Recognition of ClpS by a nanobody

The starting design is a nanobody of 121 residues set against ClpS from Syntrophus aciditrophicus, an adapter protein of the ATP-dependent Clp protease.

Target sequence: MQNETDVIKNFDQELNIEWEDKVMEPRMYRVILHNDHYTTMDFVVQILMTIFHKPAAQATRIMLDVHRKGQGVCGVYTYDIASTKIAQVHFMARQNEYPLRCSMDEV

Starting binder sequence: EVQLVESGGGVVQPGGSLRLSCAASGFTIRNHYLYWYRQAAGIERELIASIILGGVTDYVDSVKGRFTISRDNSENTMYLQMNSLRAEDTGLYYCAAMPVGYISGPLEVYWGQGTLVTVSS

Predicted starting complex, target first:
């Protein structure tokens, strides 16, 4: 177990730059809006422009995805940022009595 | 009957200007998102300008600073002012109107028939 060859191999494995690069890259998440029958188009466009910083044309395209496909991708973020944006969406939606749902999926 | 009718297209030299109009009948544009699209030969129709929430306007980069979308609710008409026209602006220009509603349910987008703009020397 403790011969010189085993120690050298373990040291080299611990210094493997490729796995460290992989471990240091943050996982990314798609943030997704889901449709419902009570939330207005205007509110969703406003959410996309204010929380997700989308220009009006892109906000409209994402809103139309929510309408046509049942969901739309708002952006791709690290976990902490995605979690914050989801919380902001739900807070604003609840303040306006909308059931709008926002979720995330790992990319 | 619901209609959108474009007018104001024509032939113009590079650097020239045109003003397109889109007159609505059978509905009022006040409660609609309004758009201009264009279609060049062999290319899919592209959104170039929009006017939405509270009069907020947006443009694709290729027309920004040269084109201006506007609306006149009292005339039930929207406009596209096109300045500094270029050969690549040649195409068929469509207006569209989408009623503001909910993020689920029926979606009806009204389209015009298009007006041709040709930029050539």
């Amino acid at each position: 177990m403790q011969n010189e060859t085993d120690v050298i191999k373990n040291f080299d494995q611990e210094l493997n730059i490729e796995w460290e690069d992989k471990v240091m890259e943050p996982r990314m998440y798609r943030v997704i809006l889901h449709n419902d029958h009570y939330t207005t188009m205007d509110f969703v466009v406003q959410i996309l422009m204010t929380i997700f910083h989308k220009p009006a044309a892109q906000a409209t395209r994402i809103m139309l995805d929510v309408h046509r496909k049942g969901q739309g991708v708002c952006g791709v973020y690290t976990y902490d940022i995605a979690s914050t944006k989801i919380a902001q969406v739900h807070f604003m939606a609840r303040q306006n009595e909308y059931p709008l749902r926002c979720s995330m999926d790992e990319v | 009957e619901v209609q959108l009718v474009e007018s104001g297209g024509g032939v113009v030299q590079p650097g020239g200007s045109l003003r397109l109009s889109c007159a609505a009948s059978g509905f009022t544009i006040r409660n609609h998102y309004l758009y201009w699209y264009r279609q060049a030969a062999g290319i899919e129709r592209e959104l170039i300008a929009s006017i939405i929430l509270g009069g907020v306007t947006d443009y694709v980069d290729s027309v920004k600073g040269r084109f201006t979308i506007s609306r006149d609710n009292s005339e039930n008409t929207m406009y596209l002012q096109m300045n500094s026209l270029r050969a690549e602006d040649t195409g068929l220009y469509y207006c569209a109107a989408m009623p503001v509603g909910y993020i689920s349910g029926p979606l009806e987008v009204y389209w015009g028939q298009g007006t041709l703009v040709t930029v050539s020397s």

Positions count from 1 along these sequences, not by Kabat or IMGT. All structures are predicted, and designs are ranked by a computational score, not by experiment.

The binder's CDR3 loop places I103 in a pocket formed by the target's nonpolar M41, V44 and V66 and its polar N35, D36 and T39. Backbone hydrogen bonds hold the loop in place, joining binder G101, I103 and S104 to target M41, T39 and D36, respectively. Nearby, binder M98 rests on target L64, and binder L107 on target H67.

The other loops cover the adjoining helices. In CDR1, Y33 hydrogen-bonds to target D42. In CDR2, L53 packs on target D42, V45 and Q46, while D58 hydrogen-bonds to the backbone of target A56 and A57. Each trial edits the best binder so far and is compared with it.

The first edit, G105Y, put an aromatic ring on a CDR3 residue whose backbone hydrogen-bonded to target H67.

The design had no confident pose and ranked far worse. Glycine takes up very little room, and a ring may be too bulky for this part of the loop. That would not necessarily exclude smaller side chains.

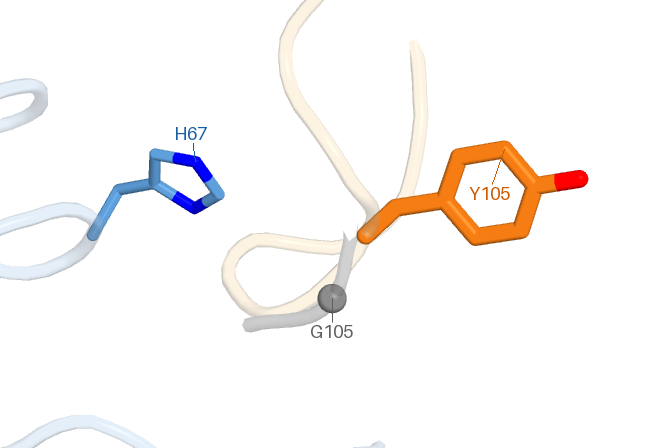
Binder G105Y beside target H67; in all close-ups the old side chain is gray, the new one orange and target residues blue. The close-ups each come from a single predicted structure, whose polar contacts are dashed; only those that persist from model to model count as bonds in the text.

Next, I52L altered a CDR2 residue lying on target A56. With it came G101L, at the backbone link to target M41, and Y102V, which removed a ring packed on target Y38 and T40.

No confident pose emerged, and the variant ranked worse. Leucine could crowd the close approach of the two backbones at binder position 101, but its effect cannot be separated from those of its companions.

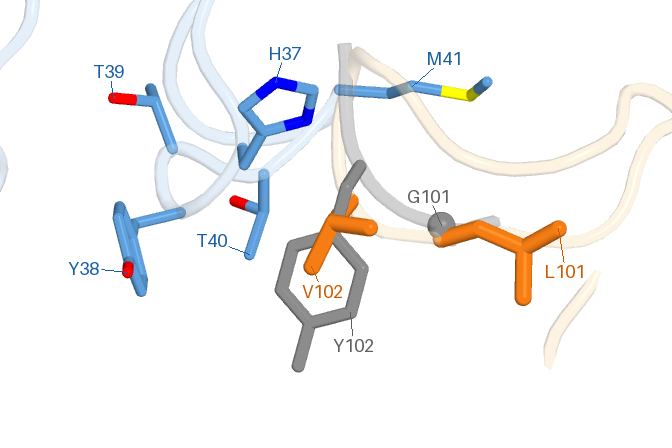
Binder Y102V and G101L with target H37, Y38, T39, T40 and M41.

Another combination made the binder's contact with target A56 polar through I52N, removed the same ring through Y102G, and changed the branching beside target H67 through L107I.

This ranked far worse and lacked a confident pose, so the neighbors pictured should not be read as a new site. Less nonpolar surface and a more flexible CDR3 are both plausible causes.

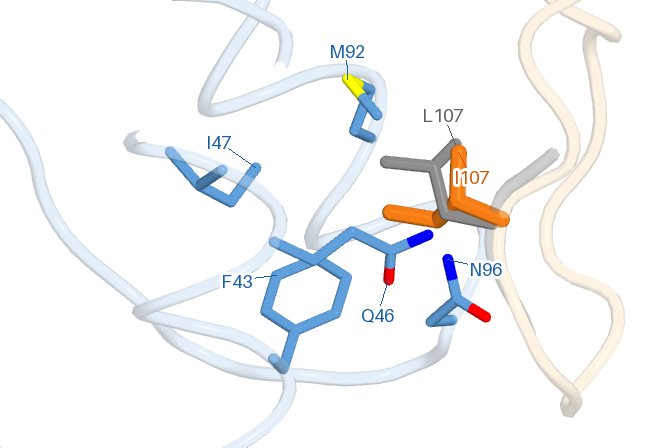
Binder L107I, with the old binder laid onto the new pose and target F43, Q46, I47, M92 and N96 drawn.

Y33R, D58I and I103S then changed all three loops, replacing the partner of target D42, the carboxylate facing target A56 and A57, and the occupant of the pocket.

The result ranked far worse, again without a confident pose. An isoleucine side chain cannot accept hydrogen bonds as aspartate does, and serine is small and polar for a cavity lined with methionine and valine. Either loss could matter, as could the arginine.

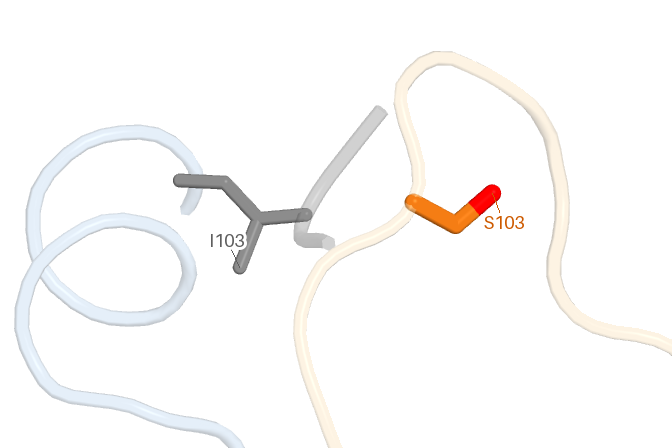
Binder I103S, with the old binder laid onto the new pose and no target residue close enough to draw.

The following variant combined T28S, at a CDR1 position with no steady target contact, with Y102R and I103L. These exchanged the CDR3 ring for a flexible, charged chain and the pocket residue for its isomer.

L103 kept most of the pocket contacts, gave up target D36, reached target M63 and added a hydrogen bond from its backbone to target H67. R102 only brushed the surface, and S28 still made no steady contact. Elsewhere, binder I52 and V56 settled on target M49, and binder Y33 gained packing on target V45 while losing its bond to the backbone of D42.

The design ranked far better and became the new best. Leucine branches farther from the backbone than isoleucine and may fit the pocket differently, but no edit here can take the credit alone. The ring at binder position 102 was evidently dispensable in this setting.

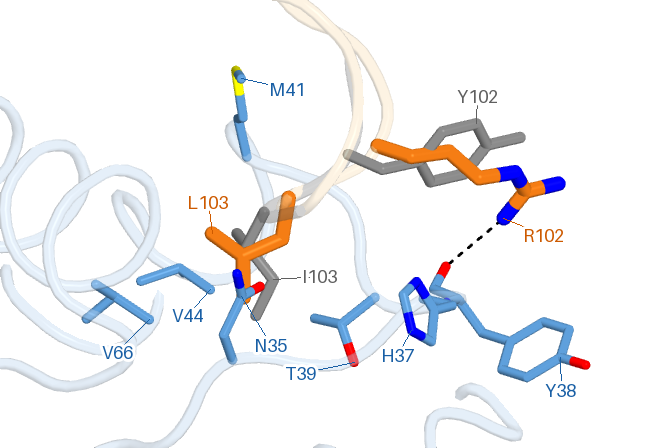
Binder I103L and Y102R with target N35, H37, Y38, T39, M41, V44 and V66.

At the pocket's rim, S104H enlarged a serine that hydrogen-bonded to target H37 and to the backbone of target D36.

Histidine kept a hydrogen bond to target H37 and packed on both it and N35, but the bond to D36 disappeared. Binder L103 also lost its packing on target T39, and binder L107 left target L64. The variant probably ranked worse, although these modest shifts do not establish why.

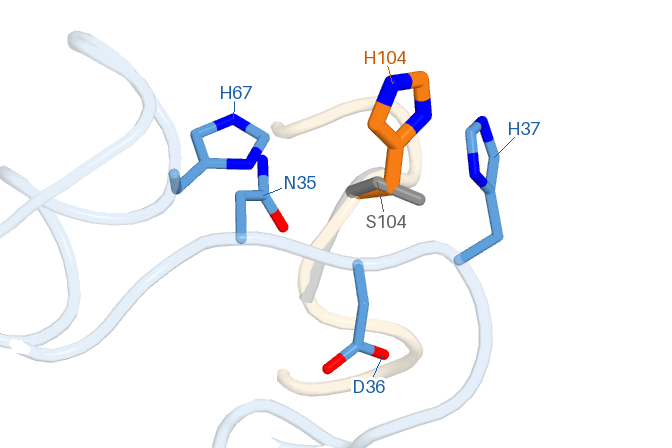
Binder S104H with target N35, D36, H37 and H67.

G105D returned to the glycine beside target H67, this time supplying a short acidic side chain.

The backbone bond to target H67 persisted and the carboxylate found no partner. Binder L103 lost packing on target T39, and binder S104 its bond to target D36. Even so, the design ranked better and took the lead. The contacts do not explain this; aspartate may restrain the loop without the bulk of tyrosine.

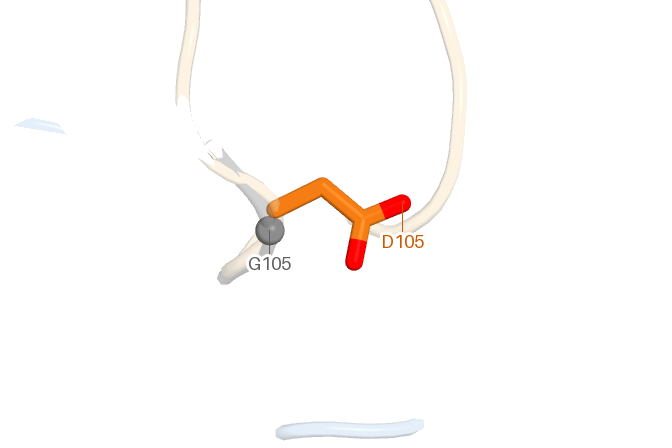
Binder G105D, with no target residue close enough to draw.

On that background, S104L replaced the rim serine with a side chain unable to hydrogen-bond to target H37.

Leucine lay against target N35, D36 and H37, while binder L107 lost contact with target L64. The ranking was about the same, and serine stayed. Broader packing may compensate for the missing hydrogen bond.

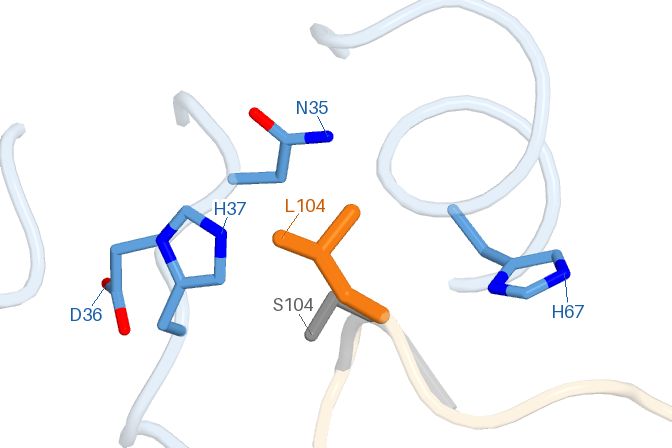
Binder S104L with target N35, D36, H37 and H67.

L53F next enlarged the CDR2 residue on target D42. It was accompanied by R102M and P106W, at two CDR3 positions that barely touched the target.

F53 spread across target D42, V45, Q46 and M49, and M102 packed on target T40, but W106 found no steady contact. Binder V100 and L103 both lost target M41, and binder V56 lost target M49. The design ranked far worse. Added packing at the edges may have come at the expense of the center, or the loop may have needed proline's rigidity.

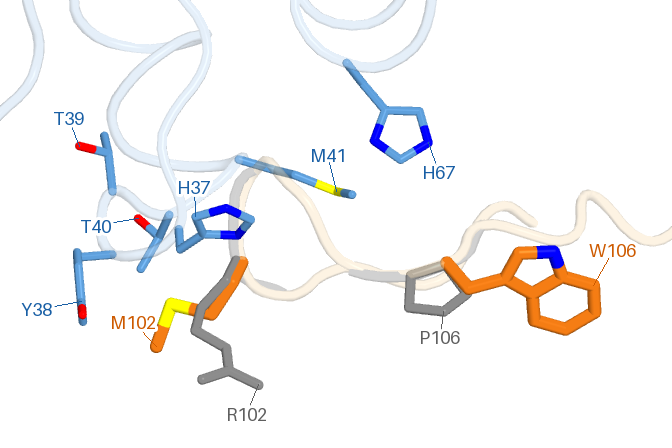
Binder R102M and P106W with target H37, Y38, T39, T40, M41 and H67.

S104Y placed a large aromatic side chain on the rim, where serine bonded to target H37.

Like leucine, tyrosine packed on target N35, D36 and H37 without that bond, and the design ranked about the same. The rim appears to have room, so size alone is unlikely to explain the histidine result. Nor does the bond to target H37 seem decisive, since histidine retained it.

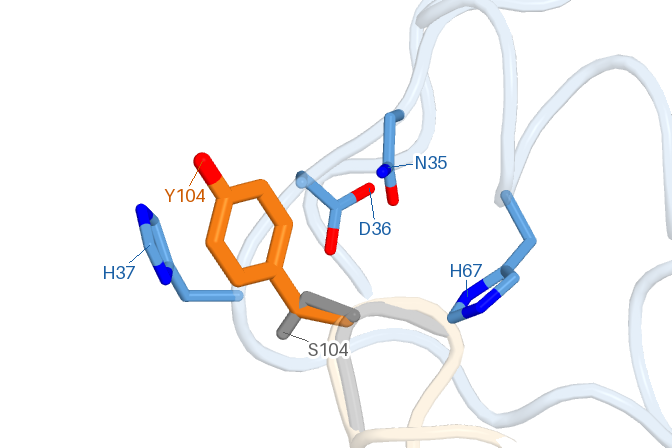
Binder S104Y with target N35, D36, H37 and H67.

In CDR2, D58E lengthened by one carbon the acidic side chain facing the backbone of target A56 and A57.

Glutamate preserved the hydrogen bonds and shifted its packing from target A57 to P55 and A56. It ranked about the same, leaving the best unchanged. The two alanines begin a helix, where exposed backbone NH groups suit a carboxylate, and either acid apparently reaches them.

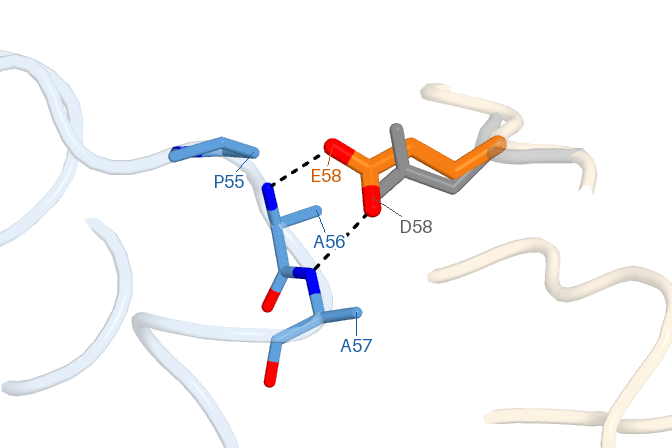
Binder D58E with target P55, A56 and A57.

P99K, L103I and D105S together replaced a proline grazing target M41, restored the original pocket residue and removed the charge introduced at binder position 105.

K99 still hardly touched the target, and S105 kept the backbone bond to target H67. I103 retained leucine's backbone bonds and also reached target M63, though not V44. The ranking was about the same. Both isomers can therefore occupy the pocket, which cautions against attributing the earlier jump to leucine alone.

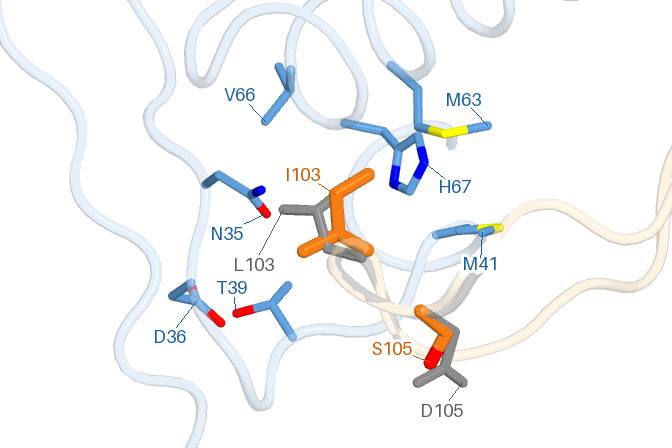
Binder L103I and D105S with target N35, D36, T39, M41, M63, V66 and H67.

Y33H then shortened the partner of target D42, S104Q lengthened the rim residue, and L107E put a charge where leucine packed on target M41, L64 and H67.

The variant had no confident pose and ranked far worse. Burying a carboxylate against methionine and leucine is generally costly, making L107E a reasonable suspect, but the other edits may have contributed.

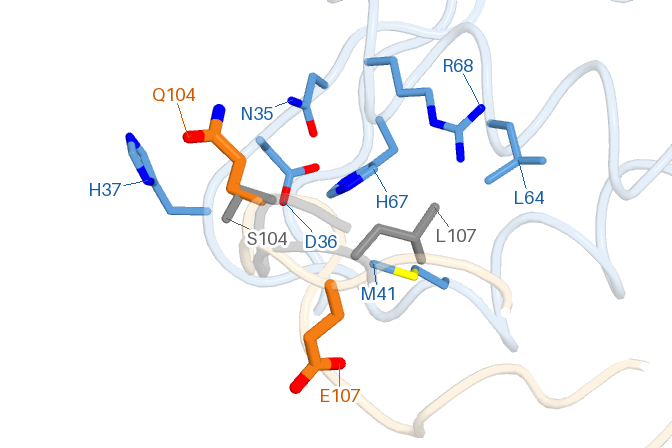
Binder S104Q and L107E with target N35, D36, H37, M41, L64, H67 and R68.

L107P changed that same leucine alone, to a compact residue whose side chain closes onto its own backbone.

Proline touched target H67 but reached neither M41 nor L64, and binder D58 lost its bond to target A56. The design ranked far worse. Other variants lost one of these two nonpolar contacts with little consequence, so the cause may be the loss of both, or proline's constraint on the backbone.

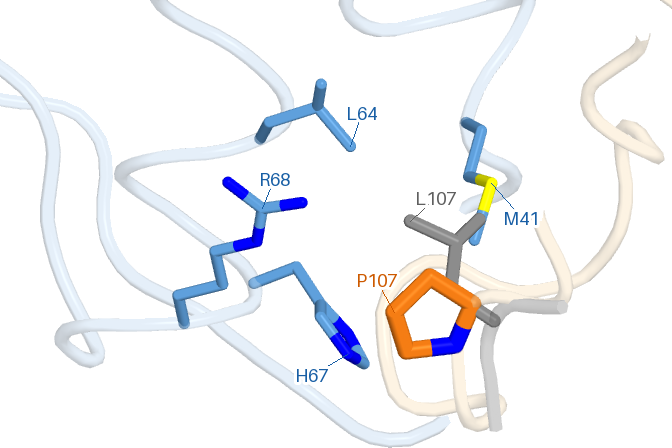
Binder L107P with target M41, L64, H67 and R68.

V56I added a carbon to a CDR2 side chain resting on target M49.

Isoleucine maintained that contact, while binder I52 drew away from target M49 and A56 and binder D58 lost its bond to target A56. The design ranked about the same and was not kept. Either branched side chain seems adequate to cover the methionine.

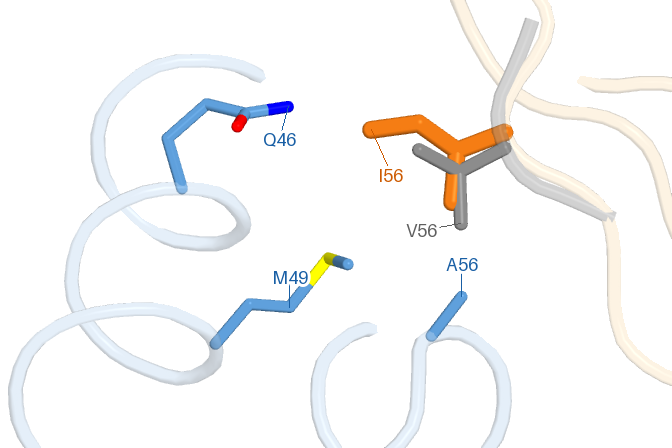
Binder V56I with target Q46, M49 and A56.

G101K, R102N and L103V rewrote the stretch of CDR3 that pairs with the backbone of target M41 and T39.

There was no confident pose, and the design ranked far worse. Valine may underfill the pocket, and lysine may not fit where glycine did. Both variants that replaced binder G101 lacked a confident pose, though neither isolated that change.

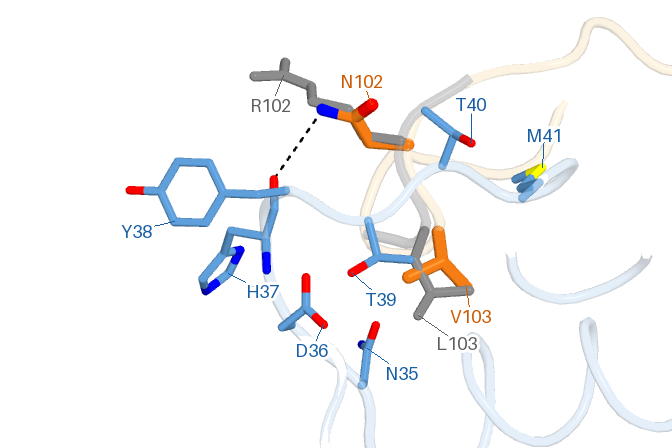
Binder L103V and R102N with target N35, D36, H37, Y38, T39, T40 and M41.

V56I and D58E were then combined with P99Y, which put an aromatic ring at the CDR3 position grazing target M41.

Binder I56 packed on target M49, and E58 packed on target P55 and A56 while bonding to the backbone of A56 and A57. Y99 barely touched the target. Binder I52 lost target A56, and binder L107 lost target M41. The design ranked slightly better and became the best. Each CDR2 edit had been neutral alone, so the gain could reflect their combination or the tyrosine; the contacts do not settle it.

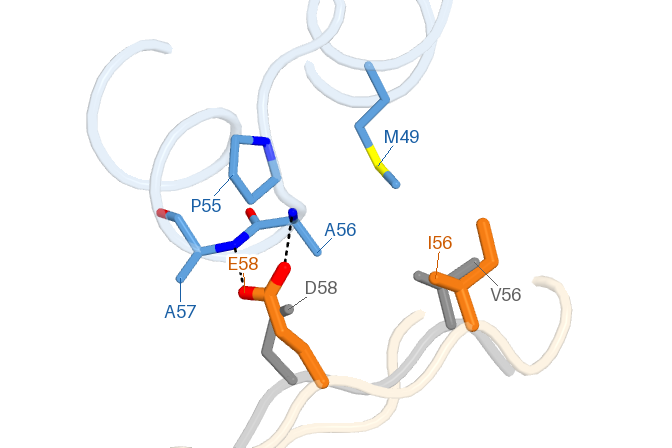
Binder D58E and V56I with target M49, P55, A56 and A57.

This was the best design overall, ranking far better than the start with a confident predicted interface. It carries T28S, V56I, D58E, P99Y, Y102R, I103L and G105D.

Final binder sequence: EVQLVESGGGVVQPGGSLRLSCAASGFSIRNHYLYWYRQAAGIERELIASIILGGITEYVDSVKGRFTISRDNSENTMYLQMNSLRAEDTGLYYCAAMYVGRLSDPLEVYWGQGTLVTVSS

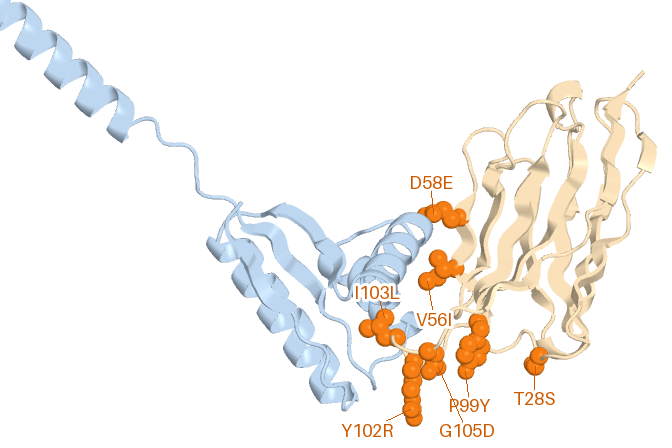
The whole final complex, with the target pale blue, the binder pale orange and side chains that differ from the start as orange spheres.

Against this target, the predictions favor leucine or isoleucine at binder position 103, seated among target M41, M63 and V66 and supported by backbone hydrogen bonds to target T39, M41 and H67. The leading designs keep G101 and P106 in that loop and L107 beside target L64. Binder position 105 favors aspartate over glycine, with serine tolerated in combination, while 104 accepts serine, leucine or tyrosine. Outside CDR3, the favored binder has Y33 on target D42, aliphatic residues at 52 and 56 over target M49, and an acid at 58 facing the start of the target helix.

The clearest things to avoid in the binder are tyrosine at 105 and proline at 107. Combined edits also warn, less directly, against shrinking 103, enlarging 101, charging 107, or adding bulk at the edges that costs the loop its packing on target M41.